# Shaping a minibinder against a STAS/SEC14 domain-containing protein

An arginine on one loop of the target met three side chains of the starting binder: two aspartates paired with its charge, and a tyrosine lay against it. The target was a STAS/SEC14 domain-containing protein from Pseudomonadota, and the design was a 68-residue minibinder. Every structure and binding effect described here was predicted by computation, not measured.

Target sequence: MIDQPTTVELQATGVRFFSRGDETAFFGWIKSFPFVEQIEGHGRTLFMKVNSSAIDEDGLRELLALFRRYGVDMAQLVAFDREEFAEWFRRADAYWHNDIFGSSSTSHNT

Starting binder sequence: NEKPFRVPTDEEIEKKYKGSPSQQRMYDAIDKLKENGKTEYTLSEIENQLSDYSREIIEEVREFFEQQ

This is the structural model for those sequences.
């Protein structure tokens, strides 16, 4: 039995573009991703279809950066939490950790 | 002292910005203004509440309010 392709749909409602160049950069960045199969806008929501099997570490880092830069709900990226990414993706000191995994305070080892 | 302008409707936004990426930020700006519960805004109030945006976007929003 062959694994079914996994398409993950990500939604971005109310993305803010503070300037026209900002808006152009956002869509140009997403369209450059080979693992993004489609992006469509309807009303207040942008729909992005990602081929989950095509995304690698560099691709996930691009999504993290874009989502952070444009305020897209980062919790959705938990869908890419896999064993092959776990060592770096789950690190408590990553800038995205609290937004995706939701538990670390500003803490120190004691 | 400034003349107030009524908040555009979603239908007016759709007709003006149909298919444009600018539609997303216009919805956001209008929704922010509506959170205050006001149905009318002066141009100065729009500028103050959207002060995080570039001047170009603020002017675009103010012009849209004036076109009613």

That arginine was the target's Arg44. Binder helix 2 ran past it and also reached the target's Arg16, Glu23 and Phe27, while a binder loop and helix 4 met the target's Phe18 and Ser19. All substitutions were in the binder, and each mutant was built from the best design so far.

## Helix 2 and the Phe18 patch

The first mutant combined p.Glu14Thr and p.Ile57Leu, and its predicted binding trailed that of the starting design. Glu14 had only grazed the target's Gly43, whereas Ile57 had rested on the target's Phe18 and Ser19. Leucine branches farther from the backbone than isoleucine and may have fitted differently, but the mutant could not be placed reliably enough to tell. Neither substitution was kept.

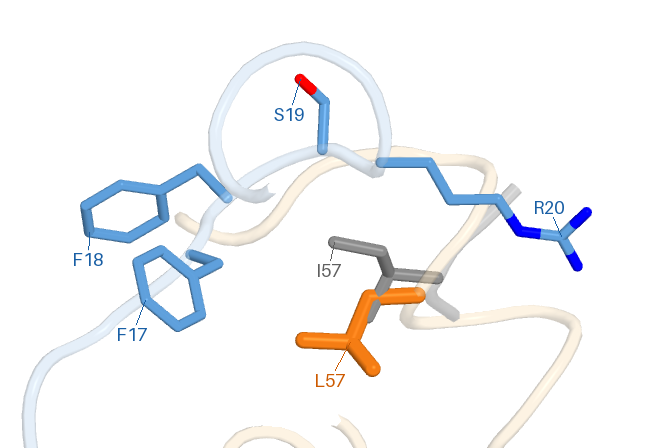
Close-up of p.Ile57Leu, laid onto the earlier pose near target Phe18 and Ser19, with the old side chain gray, the new one orange and target residues blue. In every panel, a dashed line is a polar contact in that particular model; a bond that most other predictions lack is treated as absent in the text.

Once p.Pro21Glu and p.Glu56Asp were made, the binder was predicted to grip the target more tightly than the starting design did. Glu21 preserved proline's contact with the target's Phe27 and added a salt bridge, a pairing of opposite charges, with the target's Lys31. Asp56 settled against the target's Arg20, which Glu56 had hardly reached. Both placed an acid beside a basic group, so either could have helped. Both were carried forward.

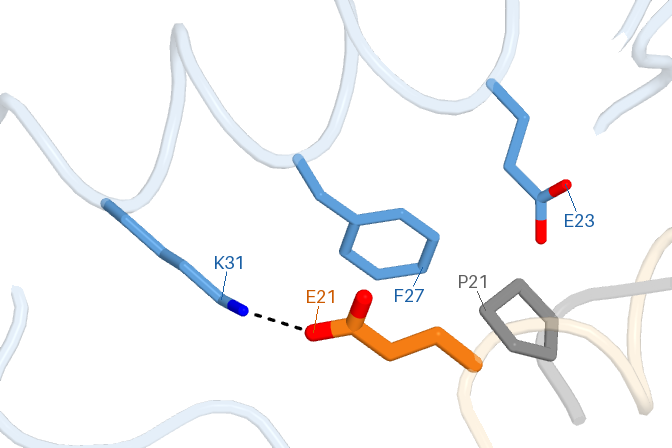
The p.Pro21Glu substitution with target Glu23, Phe27 and Lys31.

As for p.Asp10Tyr with p.Gln24Tyr, the binder ended up with worse predicted binding than the best design so far. Asp10 had formed a salt bridge with the target's Arg44, and Gln24 had hydrogen-bonded to the backbone of the target's Gly43. No trustworthy pose emerged, so lost charge and crowding by the rings remained only plausible causes. The pair was dropped.

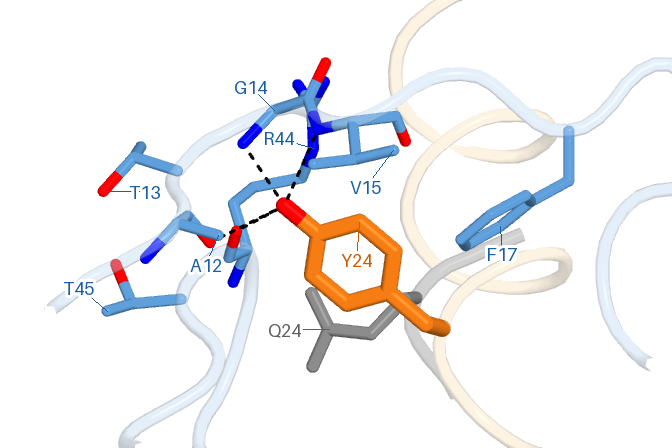
The p.Gln24Tyr substitution among target Val15, Phe17, Arg44 and Thr45.

Following p.Ser20Gln and p.Gln24Leu, the target was predicted to be bound better than by the best design so far. Binder position 20 made no lasting contact with either side chain. Leu24 gave up glutamine's hydrogen bond and lay against the target's Phe17, suggesting that a compact nonpolar group suited this spot. Elsewhere, binder Tyr53 gained a hydrogen bond to the target's Arg16. Both substitutions were kept, their separate shares unknown.

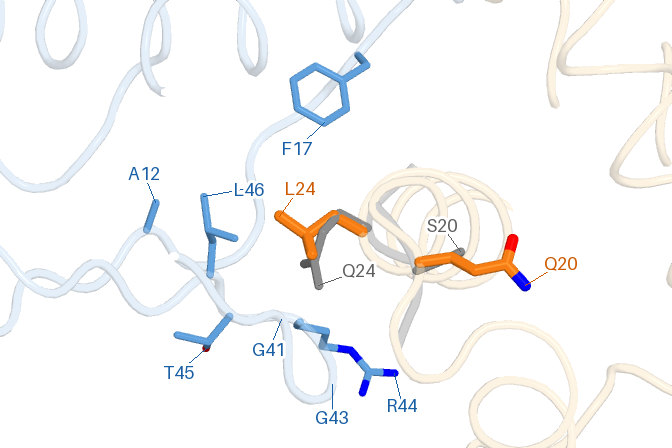
The p.Gln24Leu and p.Ser20Gln substitutions with target Phe17, Gly43, Arg44 and Leu46.

Predicted binding by the mutant carrying p.Asp52Leu and p.Ile57Phe fell far behind that of the best design so far. Asp52 had touched the target's Phe18, and Ile57 the target's Ser19. Nonpolar replacements might seem natural near a phenylalanine, yet they yielded no dependable complex and were discarded. The ring may have been too bulky, or the binder loop may have needed its aspartate.

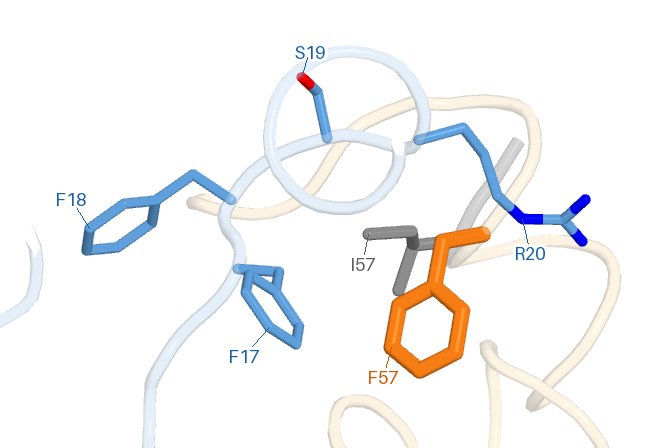
The p.Ile57Phe substitution, laid onto the earlier pose, beside target Phe18, Ser19 and Arg20.

## Around the Gly43 and Arg44 loop

With p.Glu14Asp and p.Lys38Arg in place, the binder was expected to hold the target more tightly than the best design so far did. Asp14 merely brushed the target's Gly43, as glutamate had, and binder position 38 had no persistent partner on the target before or after. The hydrogen bond from binder Tyr53 to target Arg16 even disappeared. The contacts did not explain the gain, but both substitutions went forward.

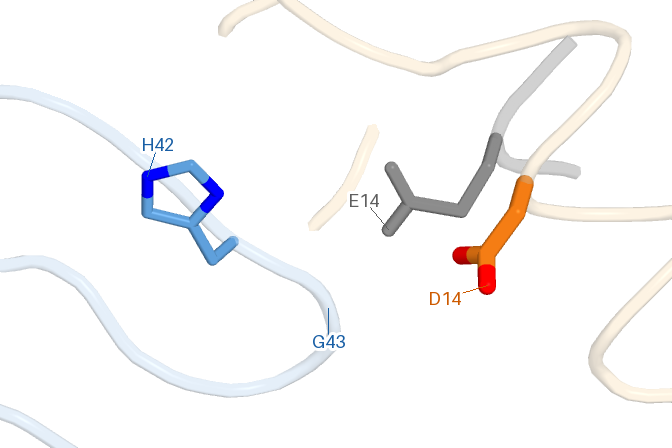
The p.Glu14Asp substitution near target His42 and Gly43.

With p.Asp31Glu and p.Asp56Gly, the binder came out far worse in predicted binding. Each aspartate had both leaned on a target arginine and paired with its charge, Asp31 with target Arg44 and Asp56 with target Arg20. Glutamate holds the same charge farther out, while glycine removes the side chain and tends to loosen helices. Either might have disrupted a pairing, though the mutant's placement was too uncertain to show it. Neither was retained.

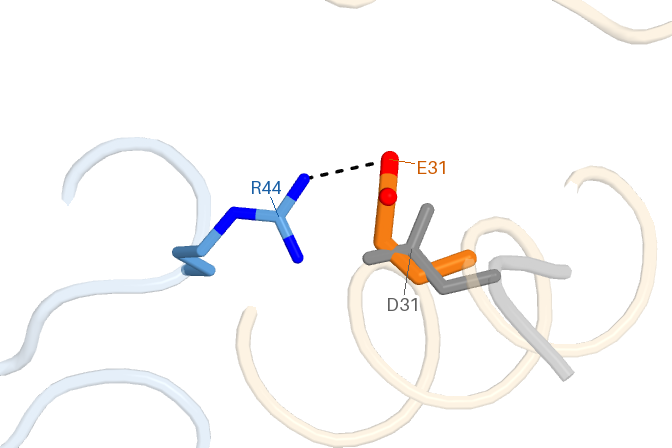
The p.Asp31Glu substitution beside target Arg44.

After p.Lys18Leu and p.Gln23Ser, the target was modelled as less well bound than by the best design so far. Leu18 reached the target's His42, where lysine had made no stable contact. Ser23 hydrogen-bonded to the backbone of the target's Gly43, which glutamine had only skimmed, and binder Gly19 gained a backbone hydrogen bond with target Gly41. However, binder Glu60 lost its salt bridge to target Arg20, so gains at one edge may have come at a cost to another. The mutant was set aside.

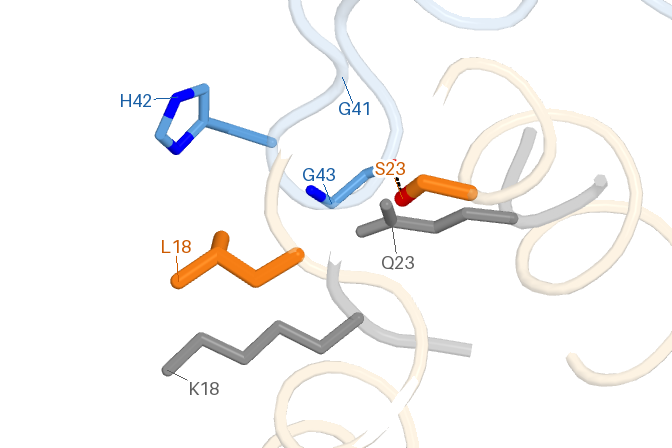
The p.Gln23Ser and p.Lys18Leu substitutions along target Gly41, His42 and Gly43.

When p.Gln23Ser was paired with p.Ala29Ile, computed binding surpassed that of the best design so far. Ser23 now scarcely met the target's Gly43, and Ile29, like alanine, had no regular target contact. The gains lay elsewhere: binder Leu24 reached target Val15, binder Asp28 reached target Gly14, and binder Tyr53 regained its hydrogen bond to target Arg16. Helix 2 may have seated differently. Both substitutions were kept, although serine, present in a losing mutant too, could not take the credit alone.

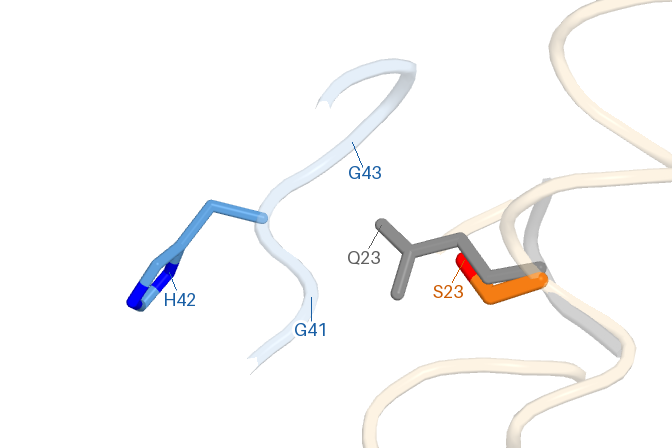
The p.Gln23Ser substitution with target Gly41, His42 and Gly43.

## The face of helix 2 and its neighbours

Once p.Glu21Pro and p.Leu24Gln restored two starting residues, the predicted grip was far looser than that of the best design so far. Pro21 still touched the target's Phe27 but could not form the salt bridge with target Lys31. Leu24 had nestled among the target's Val15, Phe17, Arg44, Thr45 and Leu46; glutamine hydrogen-bonded to the backbone of target Val15 but missed target Phe17 and Thr45. This supported the joint value of Glu21 and Leu24, which stayed.

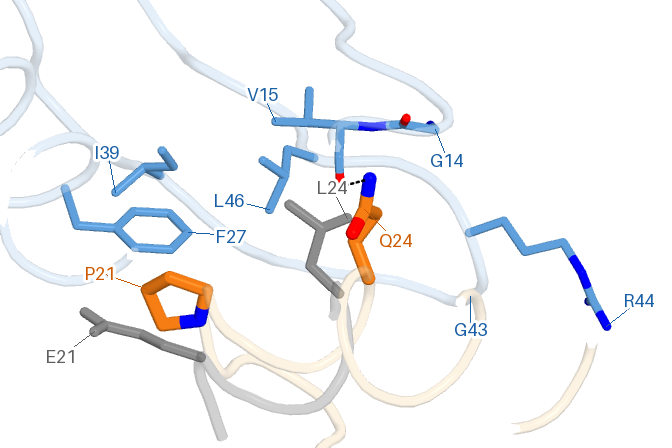
The p.Leu24Gln and p.Glu21Pro substitutions with target Val15, Phe27, Arg44 and Leu46.

As for p.Arg25Glu with p.Tyr27His, modelled binding ended up much worse. Arg25 had paired with the target's Glu23 despite the like charge of target Arg20 nearby, and Tyr27 had covered the target's Gly43 and Arg44. No convincing pose was found. Reversing the charge probably set one acid against another, and histidine offered a smaller ring. Both were rejected.

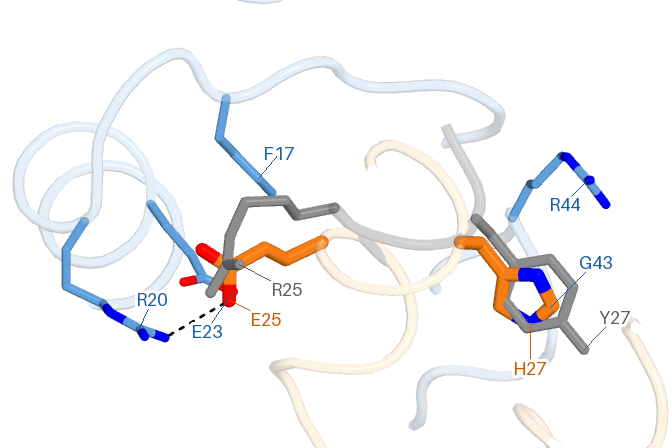
The p.Arg25Glu and p.Tyr27His substitutions with target Arg20, Glu23, Gly43 and Arg44.

Following p.Tyr27Leu and p.Ile57Leu, the target was expected to be bound far more weakly than by the best design so far. Leu27 still met the target's Gly43 and Arg44, and Leu57 extended beyond target Ser19 to target Phe18 and Arg20. Yet binder Leu24 lost target Val15 and Phe17, and binder Asp28 lost target Gly14. Wider contact by helix 4 apparently could not offset poorer seating of helix 2, and the pair was not kept.

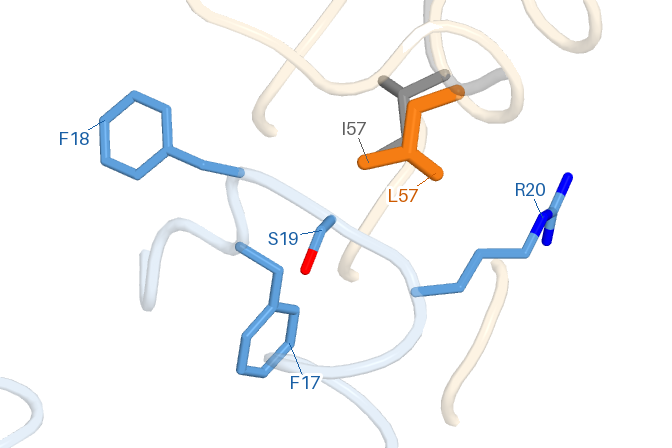
The p.Ile57Leu substitution beside target Phe18, Ser19 and Arg20.

Computed binding by the mutant with p.Glu21Asp and p.Arg25Gln lagged far behind that of the best design so far. Asp21 preserved the contacts with the target's Phe27 and Lys31. Gln25 gave up the salt bridge to target Glu23 and instead lay against target Phe17, hydrogen-bonding to its backbone, while binder Leu24 lost that same phenylalanine. The exchange looked unfavorable, though the shorter acid could also have mattered. Neither went forward.

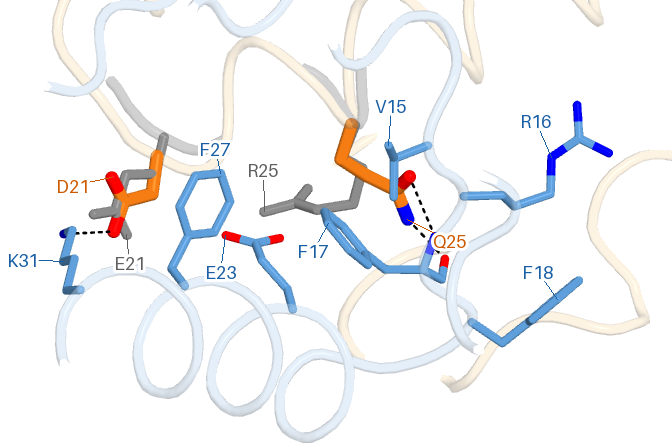
The p.Arg25Gln and p.Glu21Asp substitutions with target Phe17, Glu23, Phe27 and Lys31.

Once p.Glu21Trp and p.Tyr27Trp were introduced, the binder was predicted to hold on far more loosely than the best design so far. Trp21 touched the target's Ile39 as well as its Phe27, but forfeited the salt bridge to target Lys31. Trp27 kept tyrosine's partners and added a hydrogen bond to the backbone of target Gly43. Meanwhile, binder Leu24, Asp28 and Tyr53 lost packing against target Val15, Gly14 and Arg16, respectively. The large rings may have displaced the binder from that loop, and both were dropped.

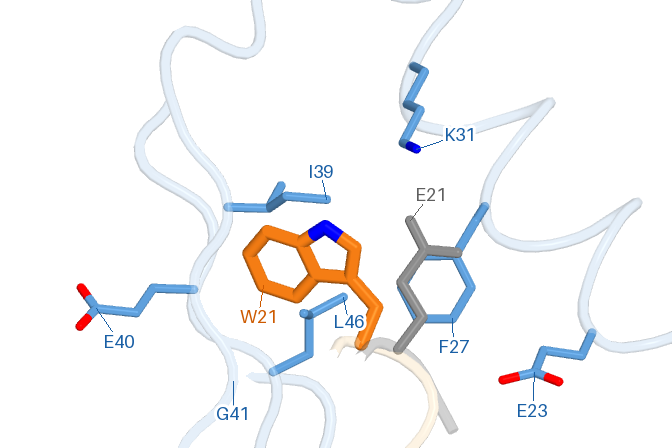
The p.Glu21Trp substitution near target Phe27, Lys31 and Ile39.

With p.Leu24Arg and p.Asp28Tyr, the binder ended up far worse in computed binding. Arg24 hydrogen-bonded to the backbone of target Gly43 but lacked leucine's contacts with target Val15 and Phe17. Tyr28 bonded to the backbones of target Gly14 and Arg44, but lost aspartate's salt bridge with target Arg16. New hydrogen bonds seemed a poor replacement for nonpolar packing and charge pairing, and the mutant was discarded.

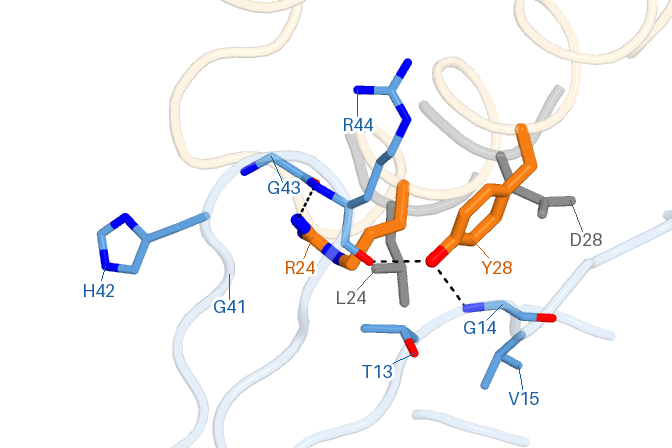
The p.Leu24Arg and p.Asp28Tyr substitutions with target Gly14, Val15, Gly43 and Arg44.

After p.Tyr27Gln and p.Asp52Tyr, the target was predicted to be bound much less well than by the best design so far. Both positions kept their partners, Gln27 on target Gly43 and Arg44, and Tyr52 on target Phe18. Contacts appeared at the target's Ile39, Gly41 and His42, while binder Leu24 and Asp28 again parted from target Val15 and Gly14. This suggested an unhelpful shift along the surface. Neither substitution was retained.

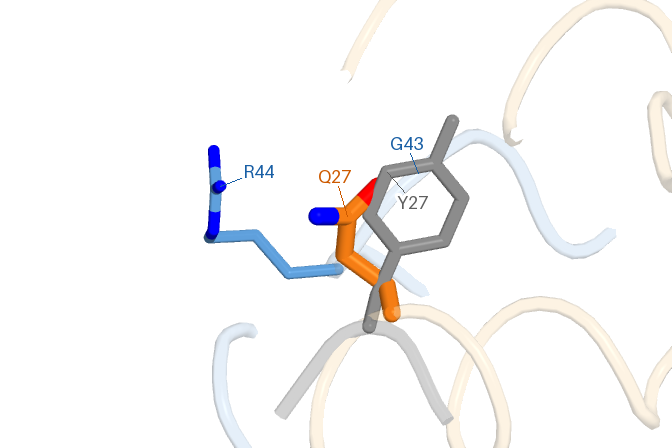
The p.Tyr27Gln substitution beside target Gly43 and Arg44.

Modelled binding by the mutant bearing p.Ser22Gln and p.Arg25Asn trailed that of the best design so far by a wide margin. Ser22 had lightly touched the target's Glu23, with which Arg25 had formed a salt bridge. The mutant had no reliable pose and was not kept. Short, neutral asparagine could not supply that bridge, a possible cause shared with the other replacements of binder Arg25.

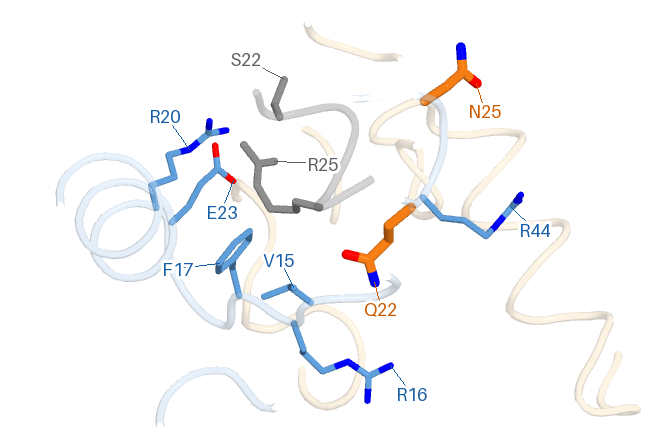
The p.Arg25Asn and p.Ser22Gln substitutions, laid onto the earlier pose, with target Phe17, Arg20 and Glu23.

## The whole interface

The best design overall carried p.Glu14Asp, p.Ser20Gln, p.Pro21Glu, p.Gln23Ser, p.Gln24Leu, p.Ala29Ile, p.Lys38Arg and p.Glu56Asp. It was predicted to bind far better than the starting design, and its interface was modelled with confidence.

Final binder sequence: NEKPFRVPTDEEIDKKYKGQESSLRMYDIIDKLKENGRTEYTLSEIENQLSDYSRDIIEEVREFFEQQ

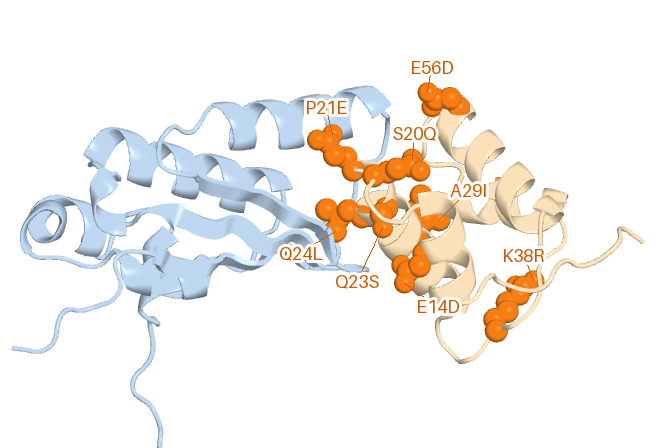
The whole final complex, with the target pale blue, the binder pale orange and side chains that differ from the start as orange spheres.

The predictions favored a compact nonpolar centre on helix 2, with binder Leu24 among the target's Val15, Phe17 and Leu46, and binder Tyr27 over the target's Gly43 and Arg44. Around it they favored complementary charges: binder Asp10 and Asp31 for target Arg44, Asp28 for target Arg16, Glu21 for target Lys31, Asp56 and Glu60 for target Arg20, and Arg25 for target Glu23. Binder Asp52, Tyr53 and Ser54 held the target's Phe18 through packing and a backbone hydrogen bond, with binder Ile57 on target Ser19.

Because substitutions came in pairs, the preference at any one position remained an inference. Still, the predictions disfavored mutants that removed salt bridges, replaced binder Tyr27 or Ile57, put large rings at binder positions 21, 24 or 28, or made binder position 24 polar or charged. Extra hydrogen bonds did not rescue designs in which helix 2 lost contact with the target's Gly14, Val15 or Phe17.